Mutational analysis of an antibody Fv designed against a DUF2007 domain-containing protein

The target was a DUF2007 domain-containing protein from Candidatus Roizmanbacteria.

Target sequence: MLKKIKREFRKQLKLVKKFSDRIEAELAKEILEAYHINAYMFRNYFGQVTAIFVNPYDYARATQVLNLTR

Starting Fv, numbered sequentially along each chain: VH: QVQLVQSGAEVKKPGASVKVSCKASGYGSKVYILHWVRQAPGQGLEWMGRIIYEIGLTKYAPRLQDRVTMTRDTSTSTVYMELSSLRSEDTAVYYCARLRFSSSTSYWGQGTTVTVSS VL: DVVMTQSPLSLPVTLGQPASISCKSSQSVLHSNGNNYLHWFQQRPGQSPRRLIYKASNRDSGVPDRFSGSGSGTDFTLKISRVEAEDVGVYYCMQNLHLPATFGQGTRLEIK

All structures were predicted, and every effect on binding was a computed judgment of the modelled interface rather than a measurement.

1. VL asparagine 96, which only grazed target His36, was mutated to proline. Predicted affinity was lower than for the starting design, which remained the reference. The candidate could not be placed on the target with confidence. Proline restricts the backbone and may have distorted CDR-L3.

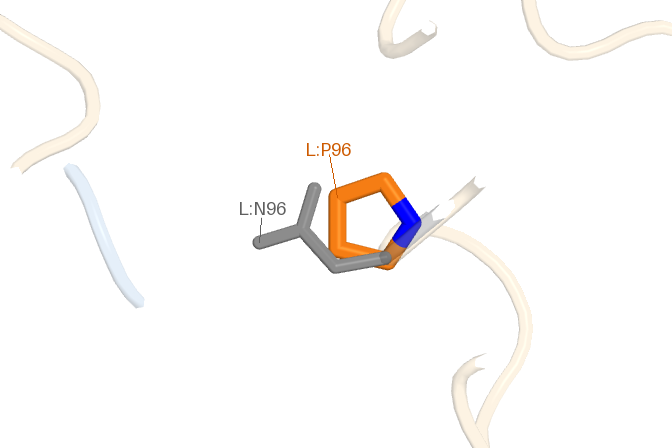
VL asparagine 96 to proline, with the old side chain gray and the new one orange; target residues, blue in close-ups, were too distant to be drawn here. These views use one predicted model apiece and draw its polar contacts as dashes; the text goes by what most predictions agree on, which may be fewer bonds.

2. The mutation VH isoleucine 33 to tyrosine replaced a CDR-H1 residue that rested against target Glu30. This candidate underperformed in silico. No reliable binding geometry emerged, possibly because a large, hydroxyl-bearing ring fitted the target helix less well than a compact aliphatic group.

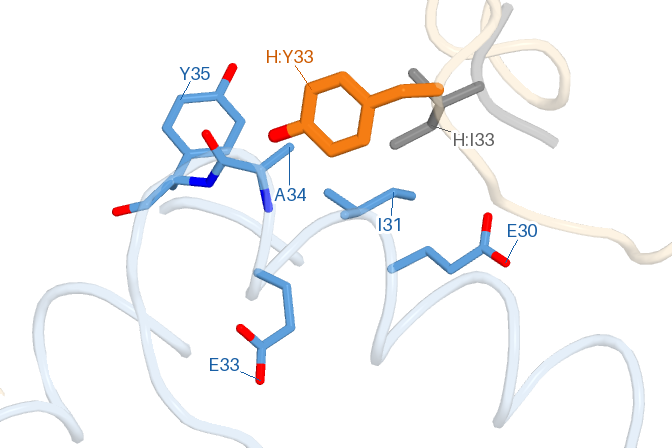
VH isoleucine 33 to tyrosine, overlaid on the reference pose, with target Glu30, Ile31, Glu33, Ala34 and Tyr35.

3. In CDR-H2, VH leucine 57, in marginal contact with target Tyr35, was mutated to phenylalanine. Predicted affinity was essentially unchanged, and leucine was kept. The ring lay against target Leu68, and VH Val31 reached target Leu27. However, VH Tyr32 left Leu27 and VL Tyr37 lost its hydrogen bond to target His36, so gains and losses may have cancelled.

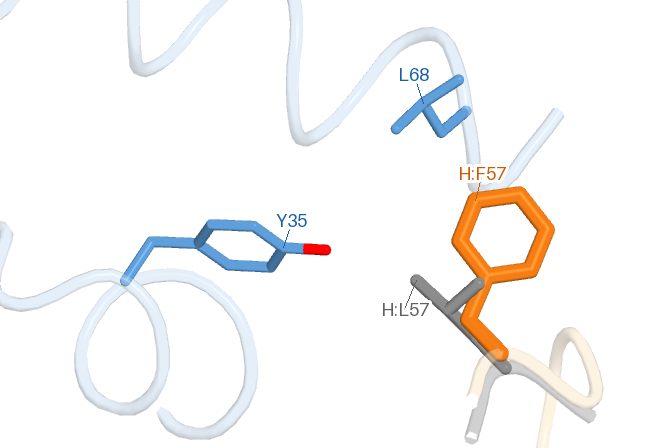
VH leucine 57 to phenylalanine, with target Tyr35 and Leu68.

4. VH isoleucine 52, a CDR-H2 residue packed against target Ile31, was mutated to tyrosine. The mutation was computed to be unfavorable. The modelled complex was too uncertain to interpret, although a rigid aromatic ring may have been hard to accommodate beside the helix.

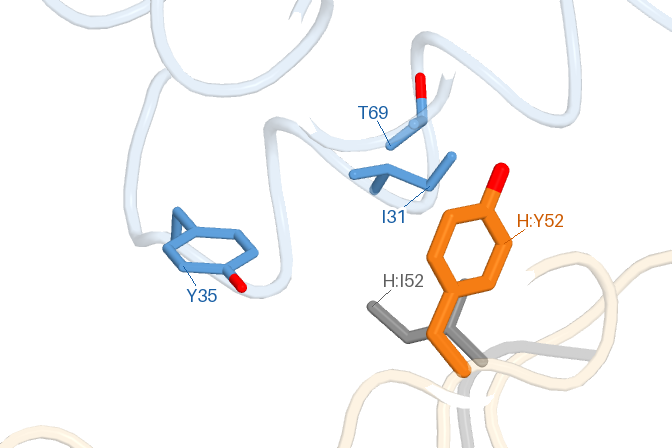
VH isoleucine 52 to tyrosine, with target Ile31, Tyr35 and Thr69.

5. VL asparagine 35 in CDR-L1, hydrogen-bonded to target Asn38, was mutated to leucine. Predicted affinity fell, and the candidate had no well-defined pose. Leucine is similar in size but its side chain cannot form hydrogen bonds, which suggested that this target loop needed a polar partner.

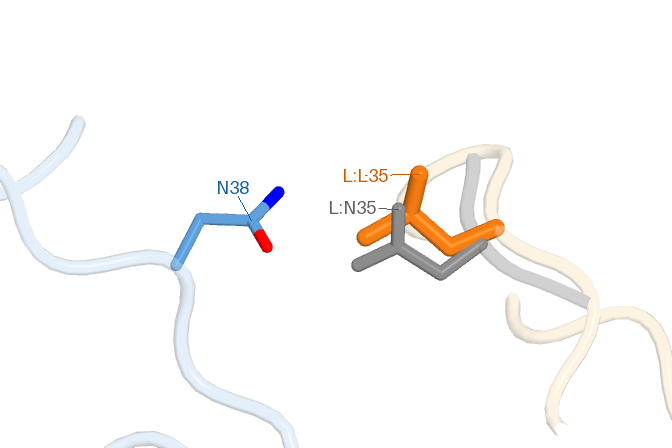
VL asparagine 35 to leucine, overlaid on the reference pose, with target Asn38.

6. In the same CDR, VL histidine 31, which lay against target His36, was mutated to aspartate. The candidate underperformed the reference in silico. Its placement was uncertain, but a short carboxylate was probably a poor substitute for the packing surface of the imidazole ring.

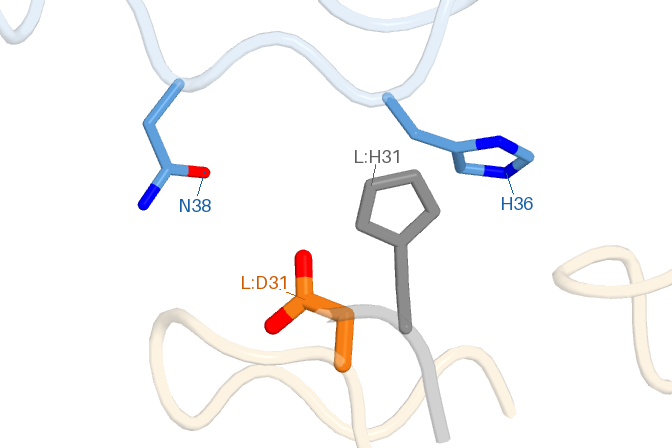
VL histidine 31 to aspartate, with target His36 and Asn38.

7. VH isoleucine 52, in contact with target Ile31, was mutated to arginine. Predicted affinity was much higher, and this candidate became the reference. Arginine preserved the Ile31 contact and added a hydrogen bond to the backbone of target Val65. Its aliphatic stem probably stood in for isoleucine while its guanidinium reached a carbonyl near the end of a helix. Nearby, VH Ile33 shifted from target Glu30 to Ile31, VH Tyr27 met target Ile23, and VH Val31 replaced VH Tyr32 and Glu54 against target Leu27. These rearrangements may also have contributed.

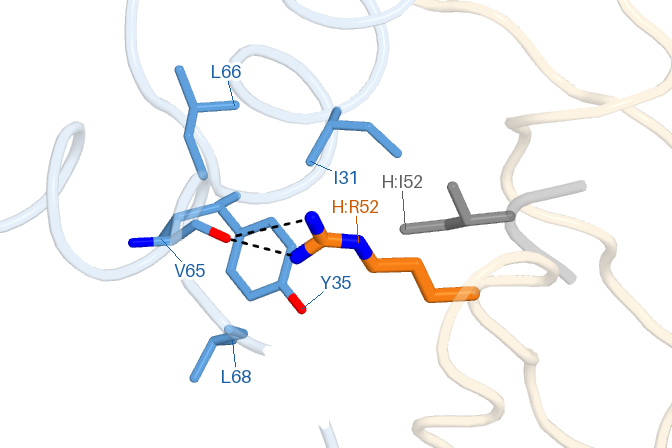
VH isoleucine 52 to arginine, with target Ile31, Tyr35, Val65, Leu66 and Leu68.

8. VH tyrosine 32 in CDR-H1, which now only brushed target Glu30 and Ile31, was mutated to serine. The candidate outperformed in silico and became the reference, carrying VH Arg52 with it. Serine hydrogen-bonded to target Glu30 and sat against Leu27 and Ile31. VH Lys30 gained a salt bridge to target Glu24 and contact with Leu27, while VH Tyr27, Val31 and Ile33 lost their recently acquired packing. The benefit plausibly came from replacing a poorly engaged ring with a residue that let the loop make polar contacts with the acidic helix.

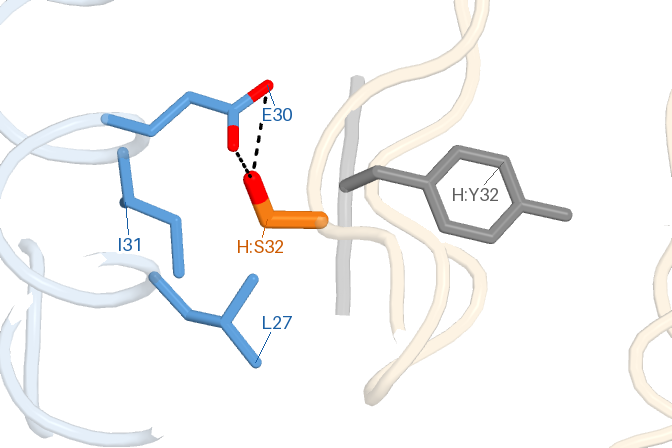
VH tyrosine 32 to serine, with target Leu27, Glu30 and Ile31.

9. In CDR-H3, VH phenylalanine 101, which scarcely reached target Glu33, was mutated to leucine. This was computed to be favorable and was carried into the reference alongside VH Arg52 and Ser32. Leucine touched Glu33 just as lightly, so the contacts did not explain the gain.

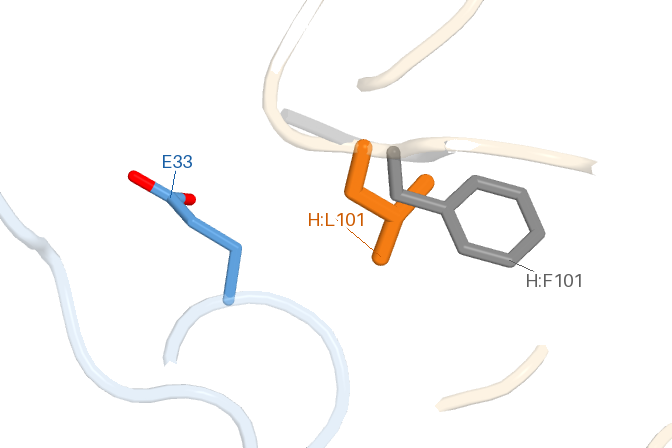
VH phenylalanine 101 to leucine, with target Glu33.

10. VH arginine 52, which contacted target Ile31 and hydrogen-bonded to the Val65 backbone, was mutated to phenylalanine. Predicted affinity dropped sharply, and arginine was retained. The ring packed against target Ile31, Ala34 and Tyr35, VH Glu54 met target Leu27, and VH Arg100 formed a salt bridge with target Glu30. The backbone hydrogen bond disappeared, however, as did the contacts of VH Lys30 with target Glu24 and Leu27. Broader hydrophobic contact apparently could not offset these losses.

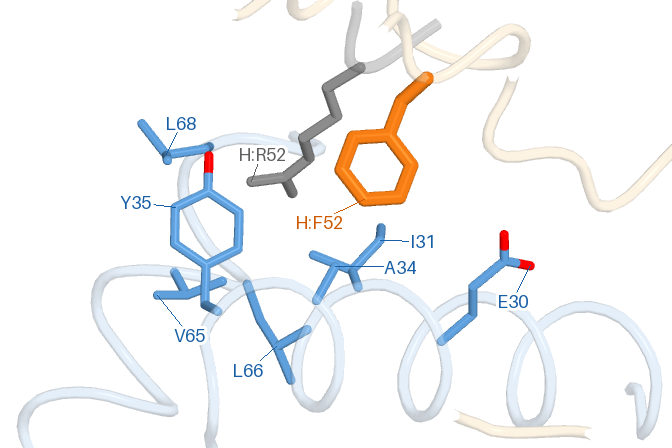
VH arginine 52 to phenylalanine, with target Glu30, Ile31, Ala34, Tyr35, Val65, Leu66 and Leu68.

11. VL lysine 55 in CDR-L2, salt-bridged to target Glu33, was mutated to arginine. The exchange was computed to be unfavorable. Arginine lost the bridge and only skimmed target Asn38. In VH, Leu101 and the Ser102 backbone engaged target Glu33 and Arg100 paired with target Glu30, but Ser102 left target Lys29. Positive charge alone thus seemed insufficient, and lysine's geometry probably suited the bridge better.

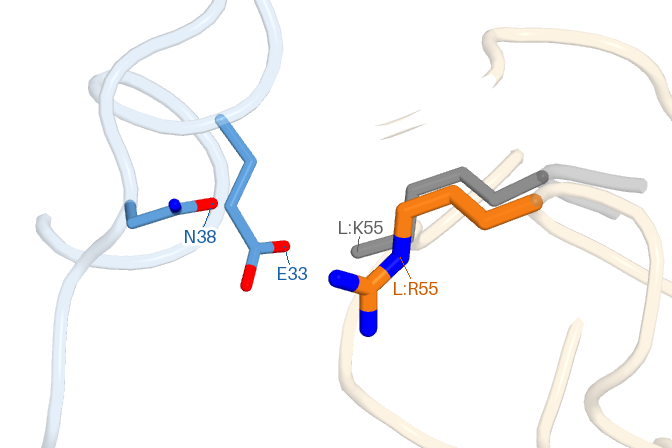
VL lysine 55 to arginine, with target Glu33 and Asn38.

12. VL histidine 31, still resting on target His36, was mutated to tyrosine. Predicted affinity was lower than that of the reference. Tyrosine also packed against His36, leaving the decline unexplained by contacts. Together with the aspartate result, this suggested a preference for the particular size and polarity of histidine.

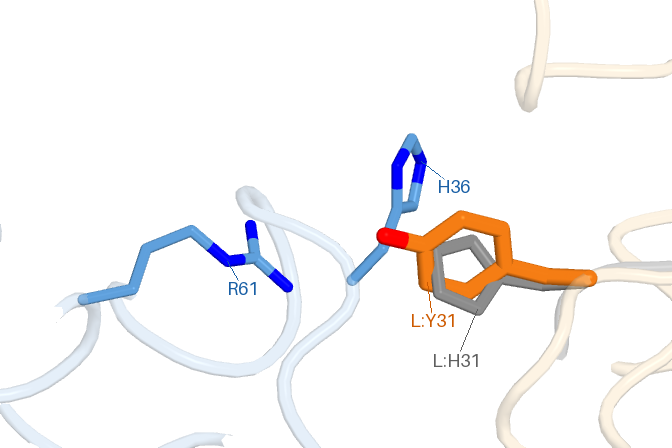
VL histidine 31 to tyrosine, with target His36 and Arg61.

13. VH serine 102 in CDR-H3, nestled against target Lys29, Glu30 and Glu33, was mutated to aspartate. This candidate underperformed by a wide margin in silico. Aspartate made no consistent contact with the target, most likely because the two glutamates repelled it despite the neighboring lysine.

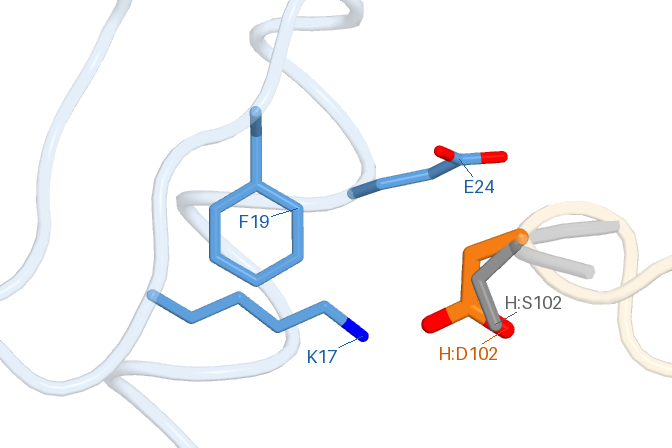
VH serine 102 to aspartate, with the reference binder overlaid on the candidate's pose and target Lys17, Phe19 and Glu24 drawn.

14. VH isoleucine 33, which lay against target Ile31 in the current reference, was mutated to aspartate. The mutation was computed to be strongly unfavorable, and no dependable pose was obtained. It presumably removed hydrophobic packing while bringing a negative charge close to target Glu30.

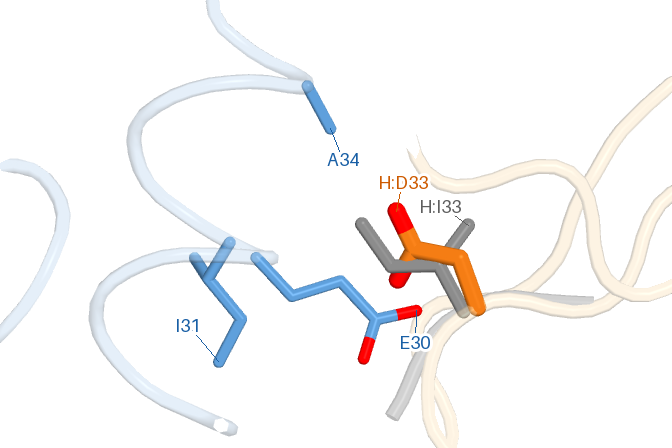
VH isoleucine 33 to aspartate, overlaid on the reference pose, with target Glu30, Ile31 and Ala34.

15. VL asparagine 96, whose backbone now hydrogen-bonded to target His36, was mutated to aspartate. Predicted affinity stayed about the same, and the reference was kept. The bond persisted, as might be expected for a main-chain interaction. Unlike proline, aspartate resembles asparagine in shape and probably left the loop undisturbed.

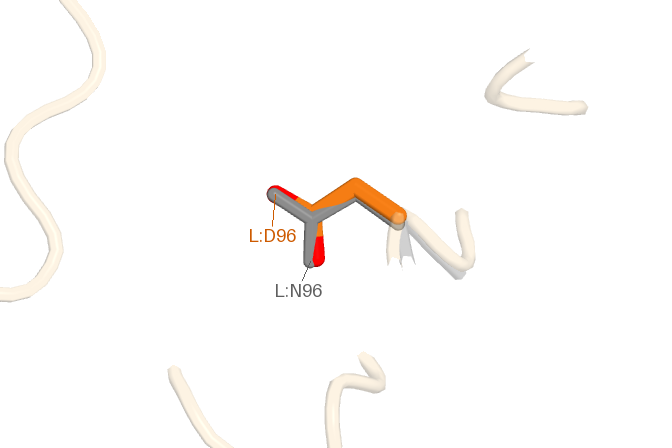
VL asparagine 96 to aspartate, with no target residue near enough to be drawn.

16. VH serine 32, which hydrogen-bonded to target Glu30 and touched Ile31, was mutated to arginine. The candidate performed on a par with the reference in silico and was not adopted. Arginine formed a salt bridge with target Glu24 and lay along Leu27, Glu30 and Ile31. Small size was therefore not essential here, and one polar interaction seemed to substitute for another.

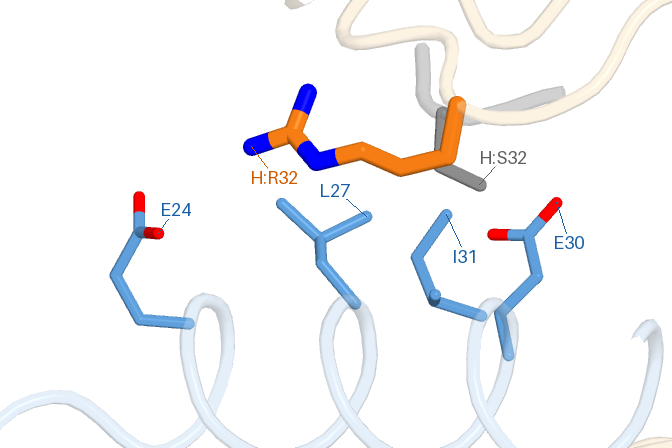
VH serine 32 to arginine, with target Glu24, Leu27, Glu30 and Ile31.

17. In CDR-L3, VL leucine 97, which packed against target His36, was mutated to valine. The computed effect was neutral, and leucine remained. Valine maintained the contact, suggesting that a shorter aliphatic side chain was adequate.

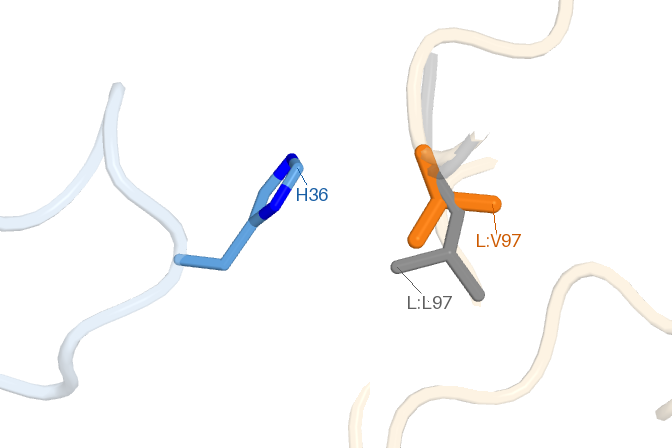
VL leucine 97 to valine, with target His36.

18. VL tyrosine 37, a CDR-L1 residue that also lay against target His36, was mutated to asparagine. Predicted affinity was lower, and tyrosine was kept. Asparagine hydrogen-bonded to His36, while VH Arg100 gained a salt bridge to target Glu26 and VH Leu101 packed against target Glu33. These additions apparently did not make up for the lost aromatic surface.

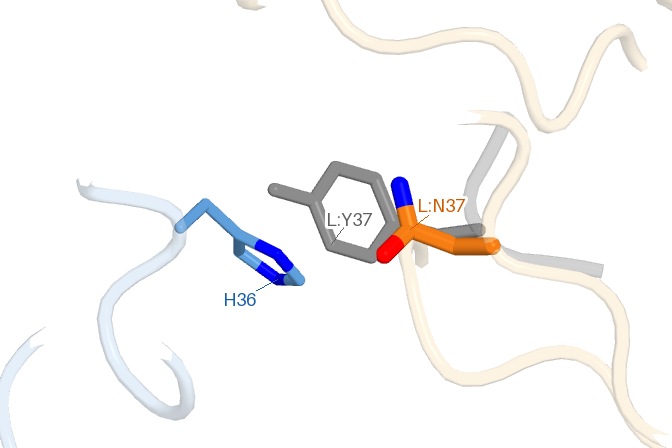
VL tyrosine 37 to asparagine, with target His36.

The best design overall was candidate 9, which combined three VH mutations: isoleucine 52 to arginine, tyrosine 32 to serine and phenylalanine 101 to leucine. Its predicted affinity was much higher than that of the starting design, and its interface was modelled with confidence.

Final Fv: VH: QVQLVQSGAEVKKPGASVKVSCKASGYGSKVSILHWVRQAPGQGLEWMGRIRYEIGLTKYAPRLQDRVTMTRDTSTSTVYMELSSLRSEDTAVYYCARLRLSSSTSYWGQGTTVTVSS VL: DVVMTQSPLSLPVTLGQPASISCKSSQSVLHSNGNNYLHWFQQRPGQSPRRLIYKASNRDSGVPDRFSGSGSGTDFTLKISRVEAEDVGVYYCMQNLHLPATFGQGTRLEIK

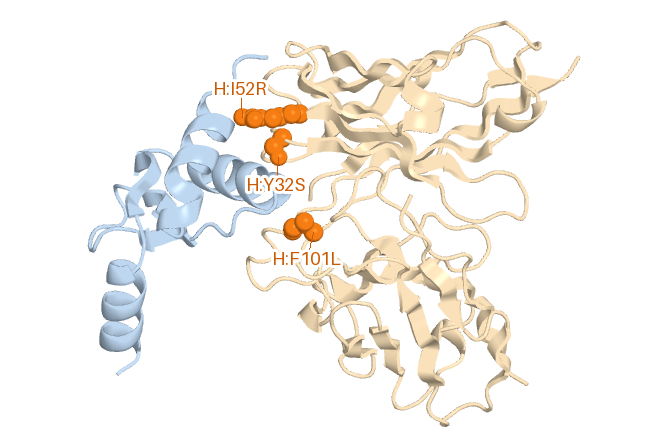
The final complex, with the target pale blue, the binder pale orange and side chains that differ from the start shown as orange spheres.

The predictions favored a binder that met the target's acidic helix with basic and neutral polar side chains while covering its hydrophobic Leu27 and Ile31. The largest gain came from VH Arg52, which combined packing on target Ile31 with a hydrogen bond to the Val65 backbone. Also favored were aliphatic Ile33, serine or arginine at position 32, uncharged Ser102 and, for unclear reasons, Leu101, all in VH. VL Lys55 supplied a salt bridge to target Glu33. VH Lys30 and Arg98 bridged to target Glu24 and Glu30, respectively, although neither was varied.

At the target's His36–Asn38 loop, the predictions favored the rings of VL His31 and Tyr37 and the amide of VL Asn35, and tolerated conservative changes at VL 96 and 97. They argued most strongly against aspartate at VH 33 or 102 and against replacing VH Arg52 with phenylalanine. Tyrosine at VH 33, VH 52 or VL 31, proline at VL 96 and arginine at VL 55 were also disfavored, and extra contacts alone did not reliably raise predicted affinity.